# Side-chain preferences of a nanobody against RsfS

The starting nanobody covered a largely hydrophobic surface of the ribosomal silencing factor RsfS from Pseudomonadota, made up of strands bearing a few acidic side chains, neighbouring loops and part of the C-terminal region. All structures and binding outcomes described here were computed, and none was measured experimentally.

Target sequence: MLTIEEKVLAVVAALEDIKANDICVLDTSKKSPMFERMVIASANSPRQTRALADHVSKQLKSRGEQILSVEGEESGEWVLVDLGDVVVHVMQPAVRSYYQLEDLWSMRHLPPNATNEVK

Starting nanobody: EVQLLESGGGLVQPGGSLRLSCAASGFTVSSYFMSWVRQAPGKGPEWVSGITSGSGRIYYADSVKGRFTISRDNSKNTLYLQMNSLRAEDTAVYYCARNLMNLAPNLYDYRGQGTLVTVSS

In silico complex, binder last:
């Protein structure tokens, strides 16, 4: 089994293999109880987003790691690969810019109120 | 129309217990990452606990781990927070919130009106 740092290196290498843009690795061990690292990358098309997520999954499996889940493959605008202590978000640039996951480690505002907004 | 309605708050003494409920309509709770978020008077909001879609992996903030239990009842489309060993610092308005994506922290598309929990002697 890979250490967290080895897992991150394998993820980054897999993302680079498929030419992901703007790869960001965040140490979340002191910010979130859900995972230790978040890796965020951009893709320029839904096909590339899915290809990146698939390649990350396959490369980590080949190293003996378990893929806990993959979410968002249908649209390809935002795909999550859940590796447990490492989570990987691959996003179209517009989606990444809108949600700014790099900045969401402390909640600065209340979530939207359902009675005030229908989405 | 998505709606979330929290209930079960109230006044309780330190060391006491409360069970919060969040009745959801317009969507299936097991299809989303669902969270409890609280906001104490004069402070920013704090994520408390969450349960992922599907398999239902459960997470807690360190401040409540071992004292609070999140659960859901899919037949009632309802999310729960069992709060035990309550402390004064747990005093807050508690919100049920739906996350946009599993494991995208603090990113929600809906919340309820909240239910007030006051822990005071």
């Amino acid at each position: 089994m890979l250490t967290i740092e080895e897992k991150v290196l394998a993820v980054v290498a897999a993302l680079e293999d498929i030419k992901a843009n703007d790869i960001c690795v965040l140490d979340t061990s002191k910010k979130s109880p859900m995972f230790e690292r978040m890796v965020i990358a951009s893709a320029n098309s839904p096909r590339q987003t899915r290809a990146l997520a698939d390649h990350v999954s396959k490369q980590l499996k080949s190293r003996g790691e378990q893929i806990l889940s993959v979410e968002g493959e249908e649209s390809g605008e935002w795909v999550l690969v859940d590796l447990g202590d490492v989570v990987v978000h691959v996003m179209q640039p517009a989606v990444r810019s809108y949600y700014q996951l790099e900045d969401l480690w402390s909640m600065r505002h209340l979530p939207p109120n359902a009675t005030n907004e229908v989405k | 129309e998505v709606q979330l309605l929290e209930s079960g708050g109230g006044l309780v003494q330190p060391g006491g217990s409360l069970r919060l409920s969040c009745a959801a309509s317009g969507f299936t709770v097991s299809s989303y990452f669902m969270s409890w978020v609280r906001q104490a008077p004069g402070k920013g909001p704090e994520w408390v606990s969450g349960i992922t879609s599907g398999s239902g992996r459960i997470y807690y903030a360190d401040s409540v781990k071992g004292r609070f239990t999140i659960s859901r009842d899919n037949s009632k489309n309802t999310l729960y927070l069992q709060m035990n060993s309550l402390r004064a610092e747990d005093t807050a308005v508690y919100y049920c919130a739906r996350n946009l994506m599993n494991l995208a922290p603090n990113l929600y598309d809906y919340r309820g009106q909240g239910t007030l929990v006051t822990v005071s002697s």

Residues were numbered sequentially along each chain, without an antibody numbering scheme. Every substitution was made in the binder, and each design was compared with its parent, the best design up to that point.

## CDR3 across the strands and loops

The design bearing N102→Q was predicted to perform like the parent, which was retained. In CDR3, N102 had rested against target E71 and hydrogen-bonded to it. Glutamine kept the contact and bonded through its backbone, so the extra length apparently added nothing.

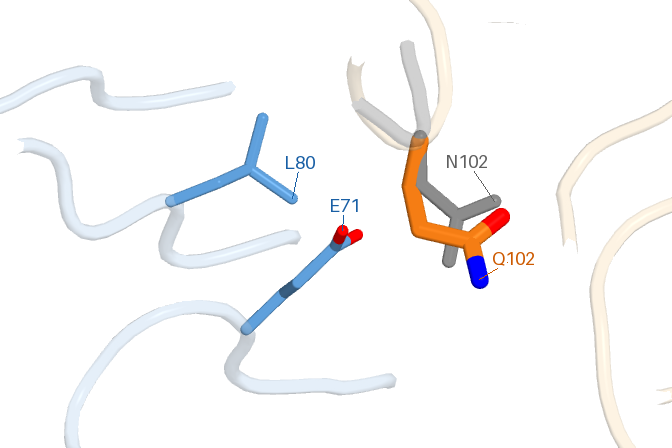
N102→Q beside target E71 and L80, with the old side chain gray, the new one orange and target residues blue. Throughout, dashed lines are the polar contacts of just the one model drawn; the discussion ignores those that don't recur across predictions.

With L103→N, modelled binding dropped. The leucine had lain against target M34, F35, D82 and V87, a mostly nonpolar patch. The variant could not be placed reliably, but a polar amide was probably a poor match for that surface.

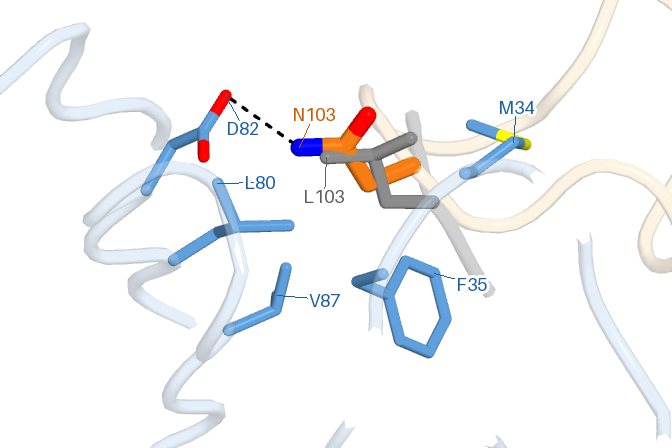
L103→N with target M34, F35, D82 and V87.

The design with N106→Q was expected to bind more avidly and became the parent. Glutamine preserved the hydrogen bond to the backbone of target L104 and packed against target L104 and W105 instead of M107. Its longer reach may have helped, although the binder also shifted, and its Y95, A104 and Y108 lost contact with target L110, W78 and P111, respectively.

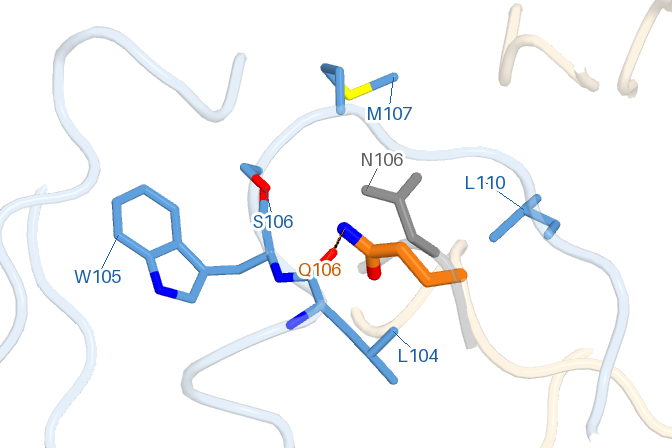
N106→Q with target L104, W105 and M107.

## The CDR2 edge

Y59→Q was predicted to weaken the complex greatly. The tyrosine had packed against target M34, and no dependable pose emerged for the variant. Aromatic rings pair well with methionine, so loss of the ring was a plausible cause.

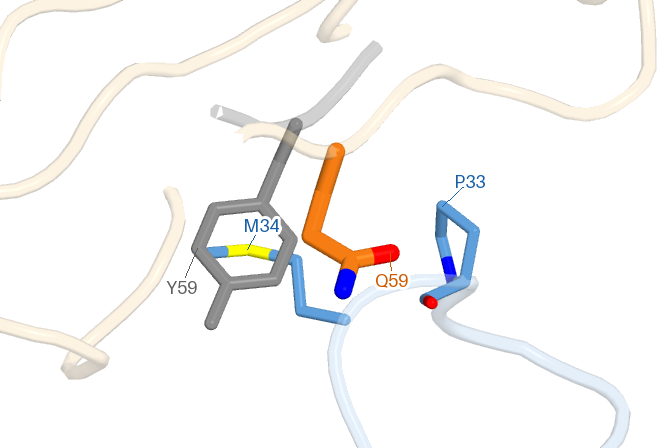
Y59→Q beside target P33 and M34.

According to the model, S53→R decreased binding. Serine had only grazed target E71, whereas arginine packed against it and formed a salt bridge. However, the pose moved: binder R57 left target L68, and binder L107 exchanged target W78 for L101. The rearrangement may have cost more than the new ion pair returned.

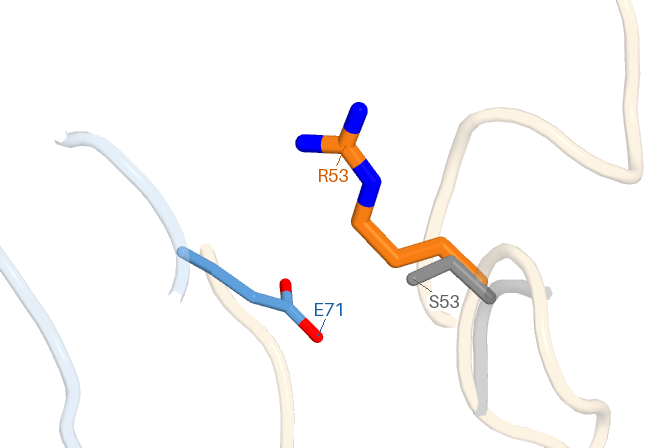
S53→R beside target E71.

The design bearing R57→V underperformed the parent in the prediction. Arginine had lain against target L68 and formed a salt bridge with target D82. The short, uncharged valine made no lasting contact, and a new contact between binder L107 and target L101 evidently did not compensate.

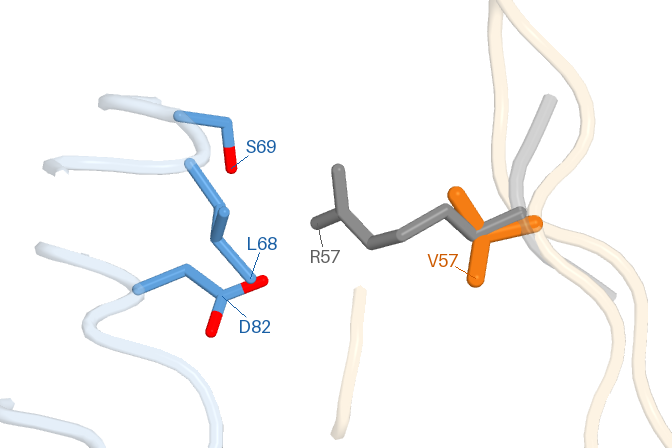
R57→V with target L68, S69 and D82.

## The central patch and its rim

With A104→V, modelled binding rose sharply, and the substitution joined N106→Q in the parent. This CDR3 alanine had made no consistent contact, while valine lightly brushed target W78, H89, L101, L104 and W105. It may have partly filled a hydrophobic hollow, though such faint contacts did not fully explain so large a gain. Binder F33 also lost contact with target M34.

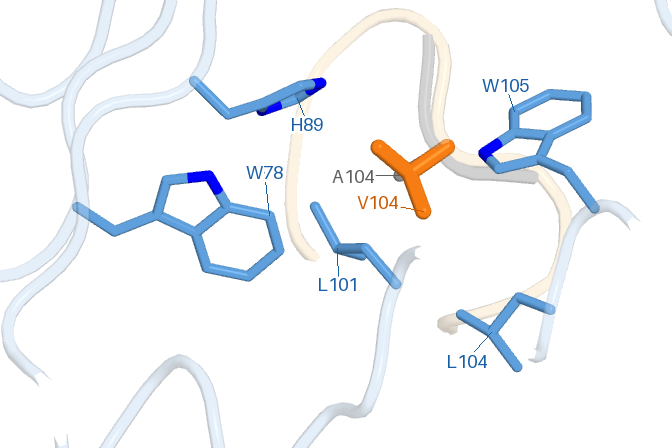
A104→V among target W78, H89, L101, L104 and W105.

The design with N102→P was expected to bind far less avidly than the parent. Asparagine had hydrogen-bonded to target E71 through both backbone and side chain. Proline still touched E71 but made neither bond, and binder M101 lost its own E71 contact. Since glutamine had been tolerated, the backbone NH that proline lacks was probably the important feature.

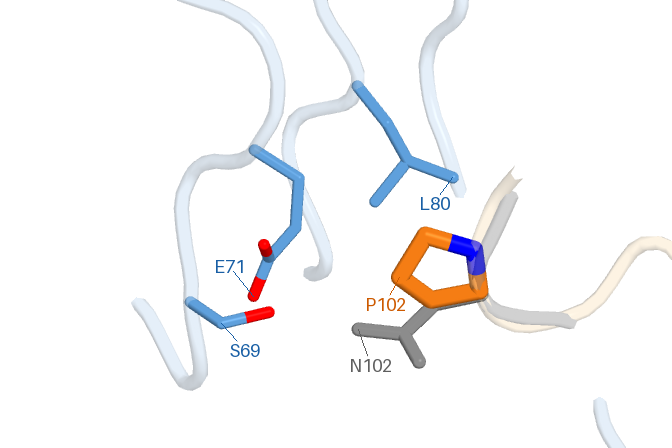
N102→P with target S69, E71 and L80.

Q106→W was predicted to weaken the complex substantially. Tryptophan still lay against target L104 and W105, but the hydrogen bond to the L104 backbone disappeared, as did the contact of binder L107 with that residue. The bulky ring may have disturbed the seating of the loop.

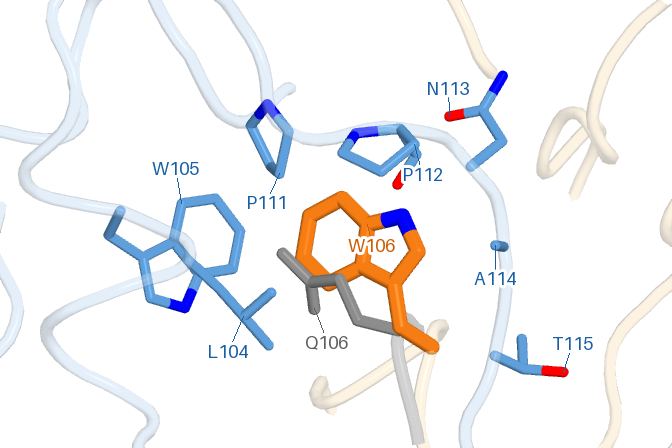
Q106→W near target L104, W105 and P111 to T115.

In the model, R57→P greatly decreased binding. Like valine at this CDR2 position, proline gave up both the packing against target L68 and the salt bridge with target D82. Its heavier penalty may have reflected an added constraint on the backbone.

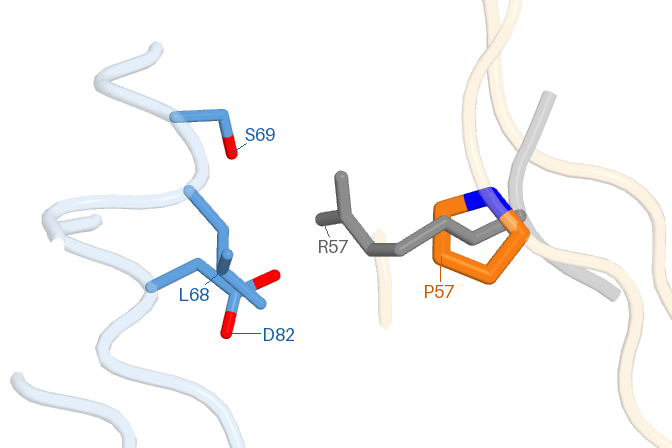
R57→P with target L68, S69 and D82.

The design bearing P105→G fell far below the parent in predicted binding. This CDR3 proline had packed against target M34 and W105, while glycine only skimmed target L104 and W105. The pose shifted, separating binder Q106 from target L104. New contacts by binder F33, L100 and L103 apparently could not offset the loss of a rigid, nonpolar ring.

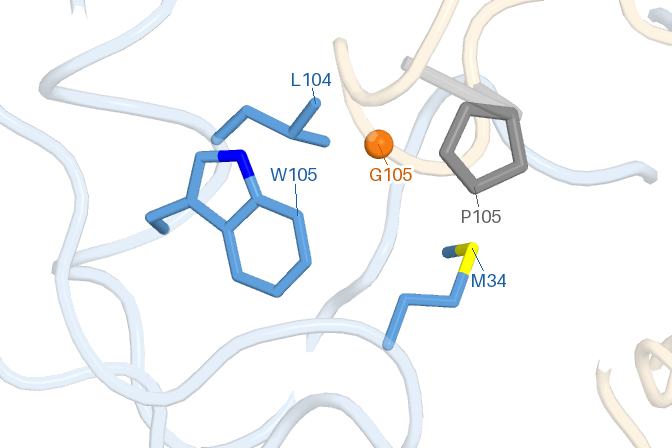
P105→G with target M34, L104 and W105.

With the reversion Q106→N, computed binding dropped steeply. Asparagine touched target L104 but, unlike in the starting design, made no hydrogen bond to it, and the contact with target W105 vanished. In the shifted pose, binder L107 left target L104 while binder F33 regained target M34. The shorter amide again appeared to fit less well.

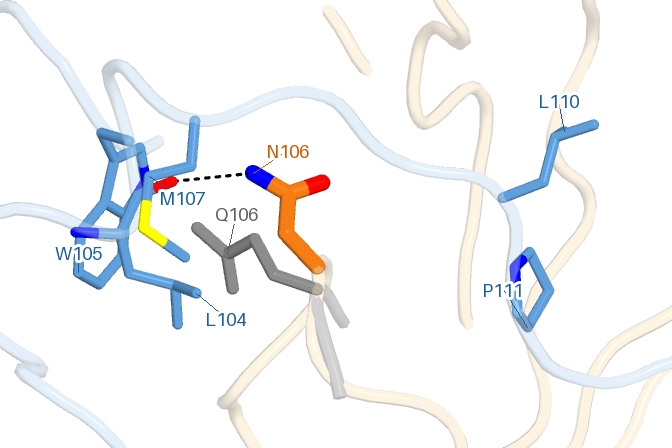
Q106→N with target L104, W105 and M107.

The design with P105→A was expected to bind less avidly than the parent. Alanine lost the contact with target W105 and scarcely reached target M34, which binder F33 touched again. The penalty was milder than for glycine, consistent with a methyl group preserving some of proline's bulk and backbone restraint.

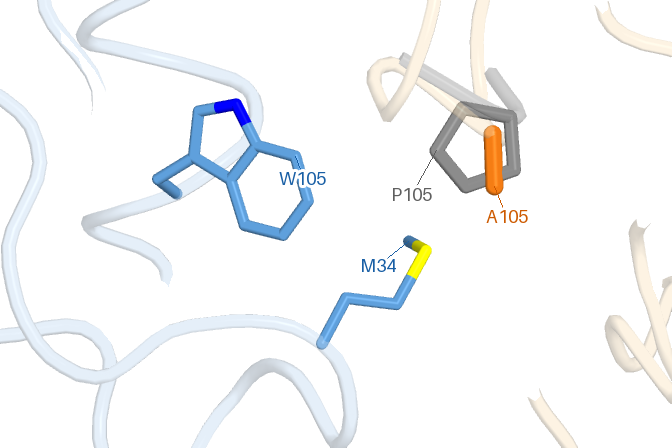
P105→A with target M34 and W105.

M101→L was predicted to weaken the complex severely. Both side chains packed against target E71, W78 and L80, and binder V104 even gained a contact with target L101, so the contacts did not explain the result. Unbranched, flexible methionine may simply have followed this surface more closely.

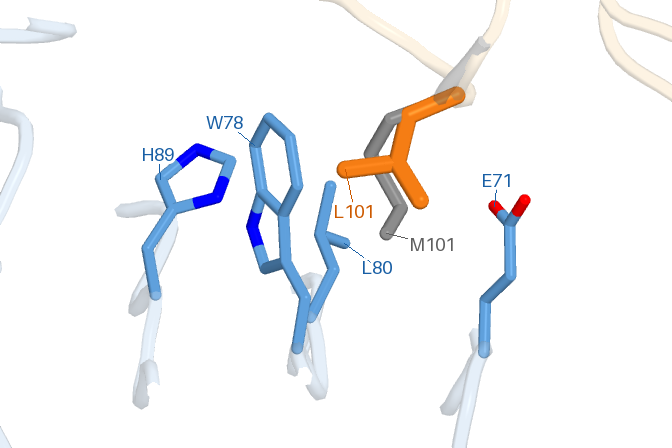
M101→L with target E71, W78, L80 and H89.

According to the model, Q106→F decreased binding by a wide margin. Phenylalanine lay against target L110, giving up glutamine's packing with target L104 and W105 and its hydrogen bond to the target backbone. As with tryptophan, an aromatic ring seemed ill suited to this position.

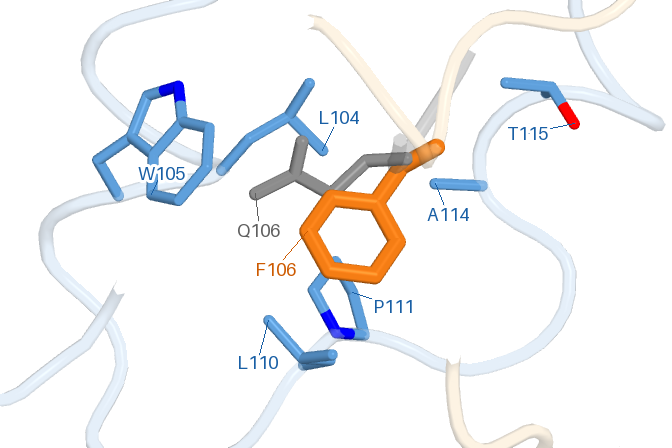
Q106→F with target L104, W105 and L110.

The design bearing M101→D was predicted to underperform the parent badly. Its pose was too uncertain for contacts to be assigned. Aspartate would remove methionine's nonpolar packing against target W78 and L80 and bring a negative charge near target E71, both likely to be unfavorable.

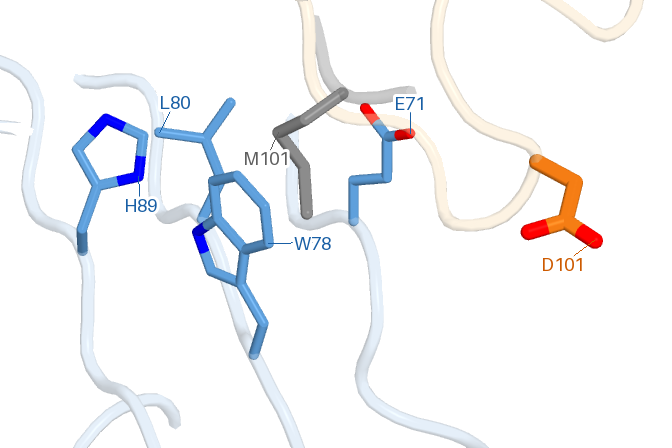
M101→D laid onto the parent's pose, with target E71, W78, L80 and H89.

## CDR3 and the target's C-terminal region

With L103→V + Q106→E, modelled binding rose, and both substitutions were carried forward. Valine kept the hydrophobic contacts with target M34 and F35 but no longer touched target D82. Glutamate packed against target L104 and S106, and the hydrogen bond to L104 gave way to one between the backbones of binder E106 and target R108. The pose shifted, bringing binder Y32 against target T115 and binder framework residues V37 and P45 against target M107. Neither substitution was tested alone, so the gain belonged to the pair.

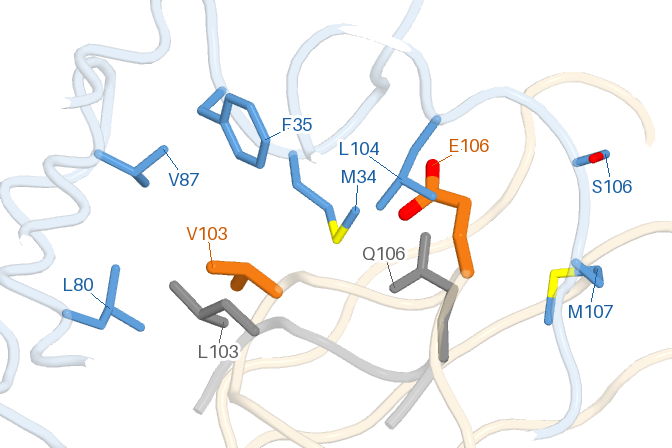
L103→V + Q106→E with target M34, F35, L104, S106 and M107.

The design with E106→W was expected to bind far less avidly than the parent. Tryptophan contacted target L104, W105 and L110, but the backbone bond to target R108 was lost. The binder moved and surrendered the new contacts of its Y32, V37 and P45, again suggesting that a large ring here disrupted the wider interface.

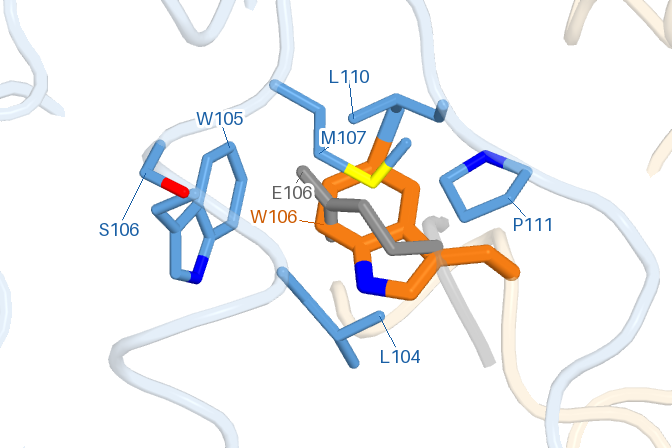
E106→W with target L104, W105, S106 and L110.

E106→H + D109→V was predicted to weaken the complex greatly. Histidine kept the backbone bond to target R108, hydrogen-bonded to the backbone of target L104 and touched target M107 instead of S106. Valine retained aspartate's contacts with target H109 and P112 but lost its packing and hydrogen bonds with target N113, A114 and T115. Binder Y32 and L100 also lost contacts in that stretch. Loss of this polar network was a plausible cause, although the two effects were not separated.

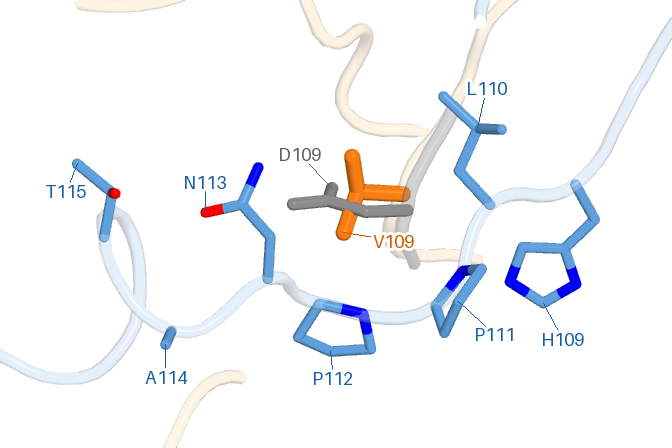
D109→V with target H109, P112, N113, A114 and T115.

## The interface as a whole

The best design carried L103→V + A104→V + N106→E relative to the starting nanobody. It was predicted to bind far better than the start, with a confidently modelled interface.

Final nanobody: EVQLLESGGGLVQPGGSLRLSCAASGFTVSSYFMSWVRQAPGKGPEWVSGITSGSGRIYYADSVKGRFTISRDNSKNTLYLQMNSLRAEDTAVYYCARNLMNVVPELYDYRGQGTLVTVSS

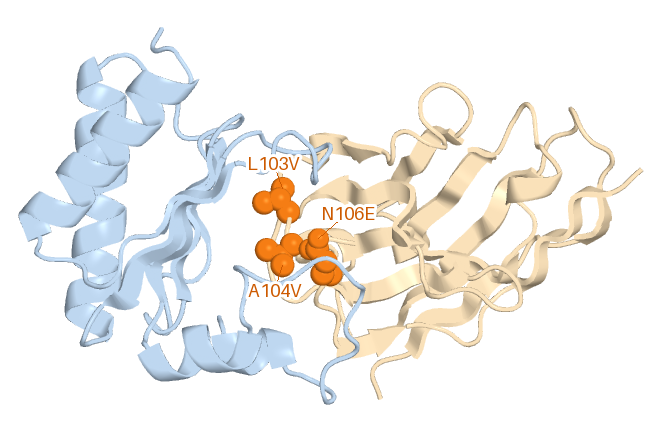
The final complex, with the target pale blue, the binder pale orange and side chains that differ from the start as orange spheres.

The predictions favored a closely fitted, mostly hydrophobic CDR3. This meant methionine at binder position 101 against target W78 and L80, an aliphatic residue at 103 against target M34 and F35, valine at 104 and proline at 105. Binder L100 and L107 also packed against target W78 and Y99 but were never varied.

Around that core, the predictions favored a residue at binder position 102 able to donate a backbone hydrogen bond to target E71, and a flexible polar side chain longer than asparagine at 106: glutamine, or glutamate together with V103. They supported keeping binder R57 and Y59 in CDR2 and, less certainly, D109 against the target's C-terminal region. They disfavored aromatic rings at 106, leucine or aspartate at 101, proline at 102, asparagine at 103, smaller residues at 105, and arginine at 53 despite its added salt bridge.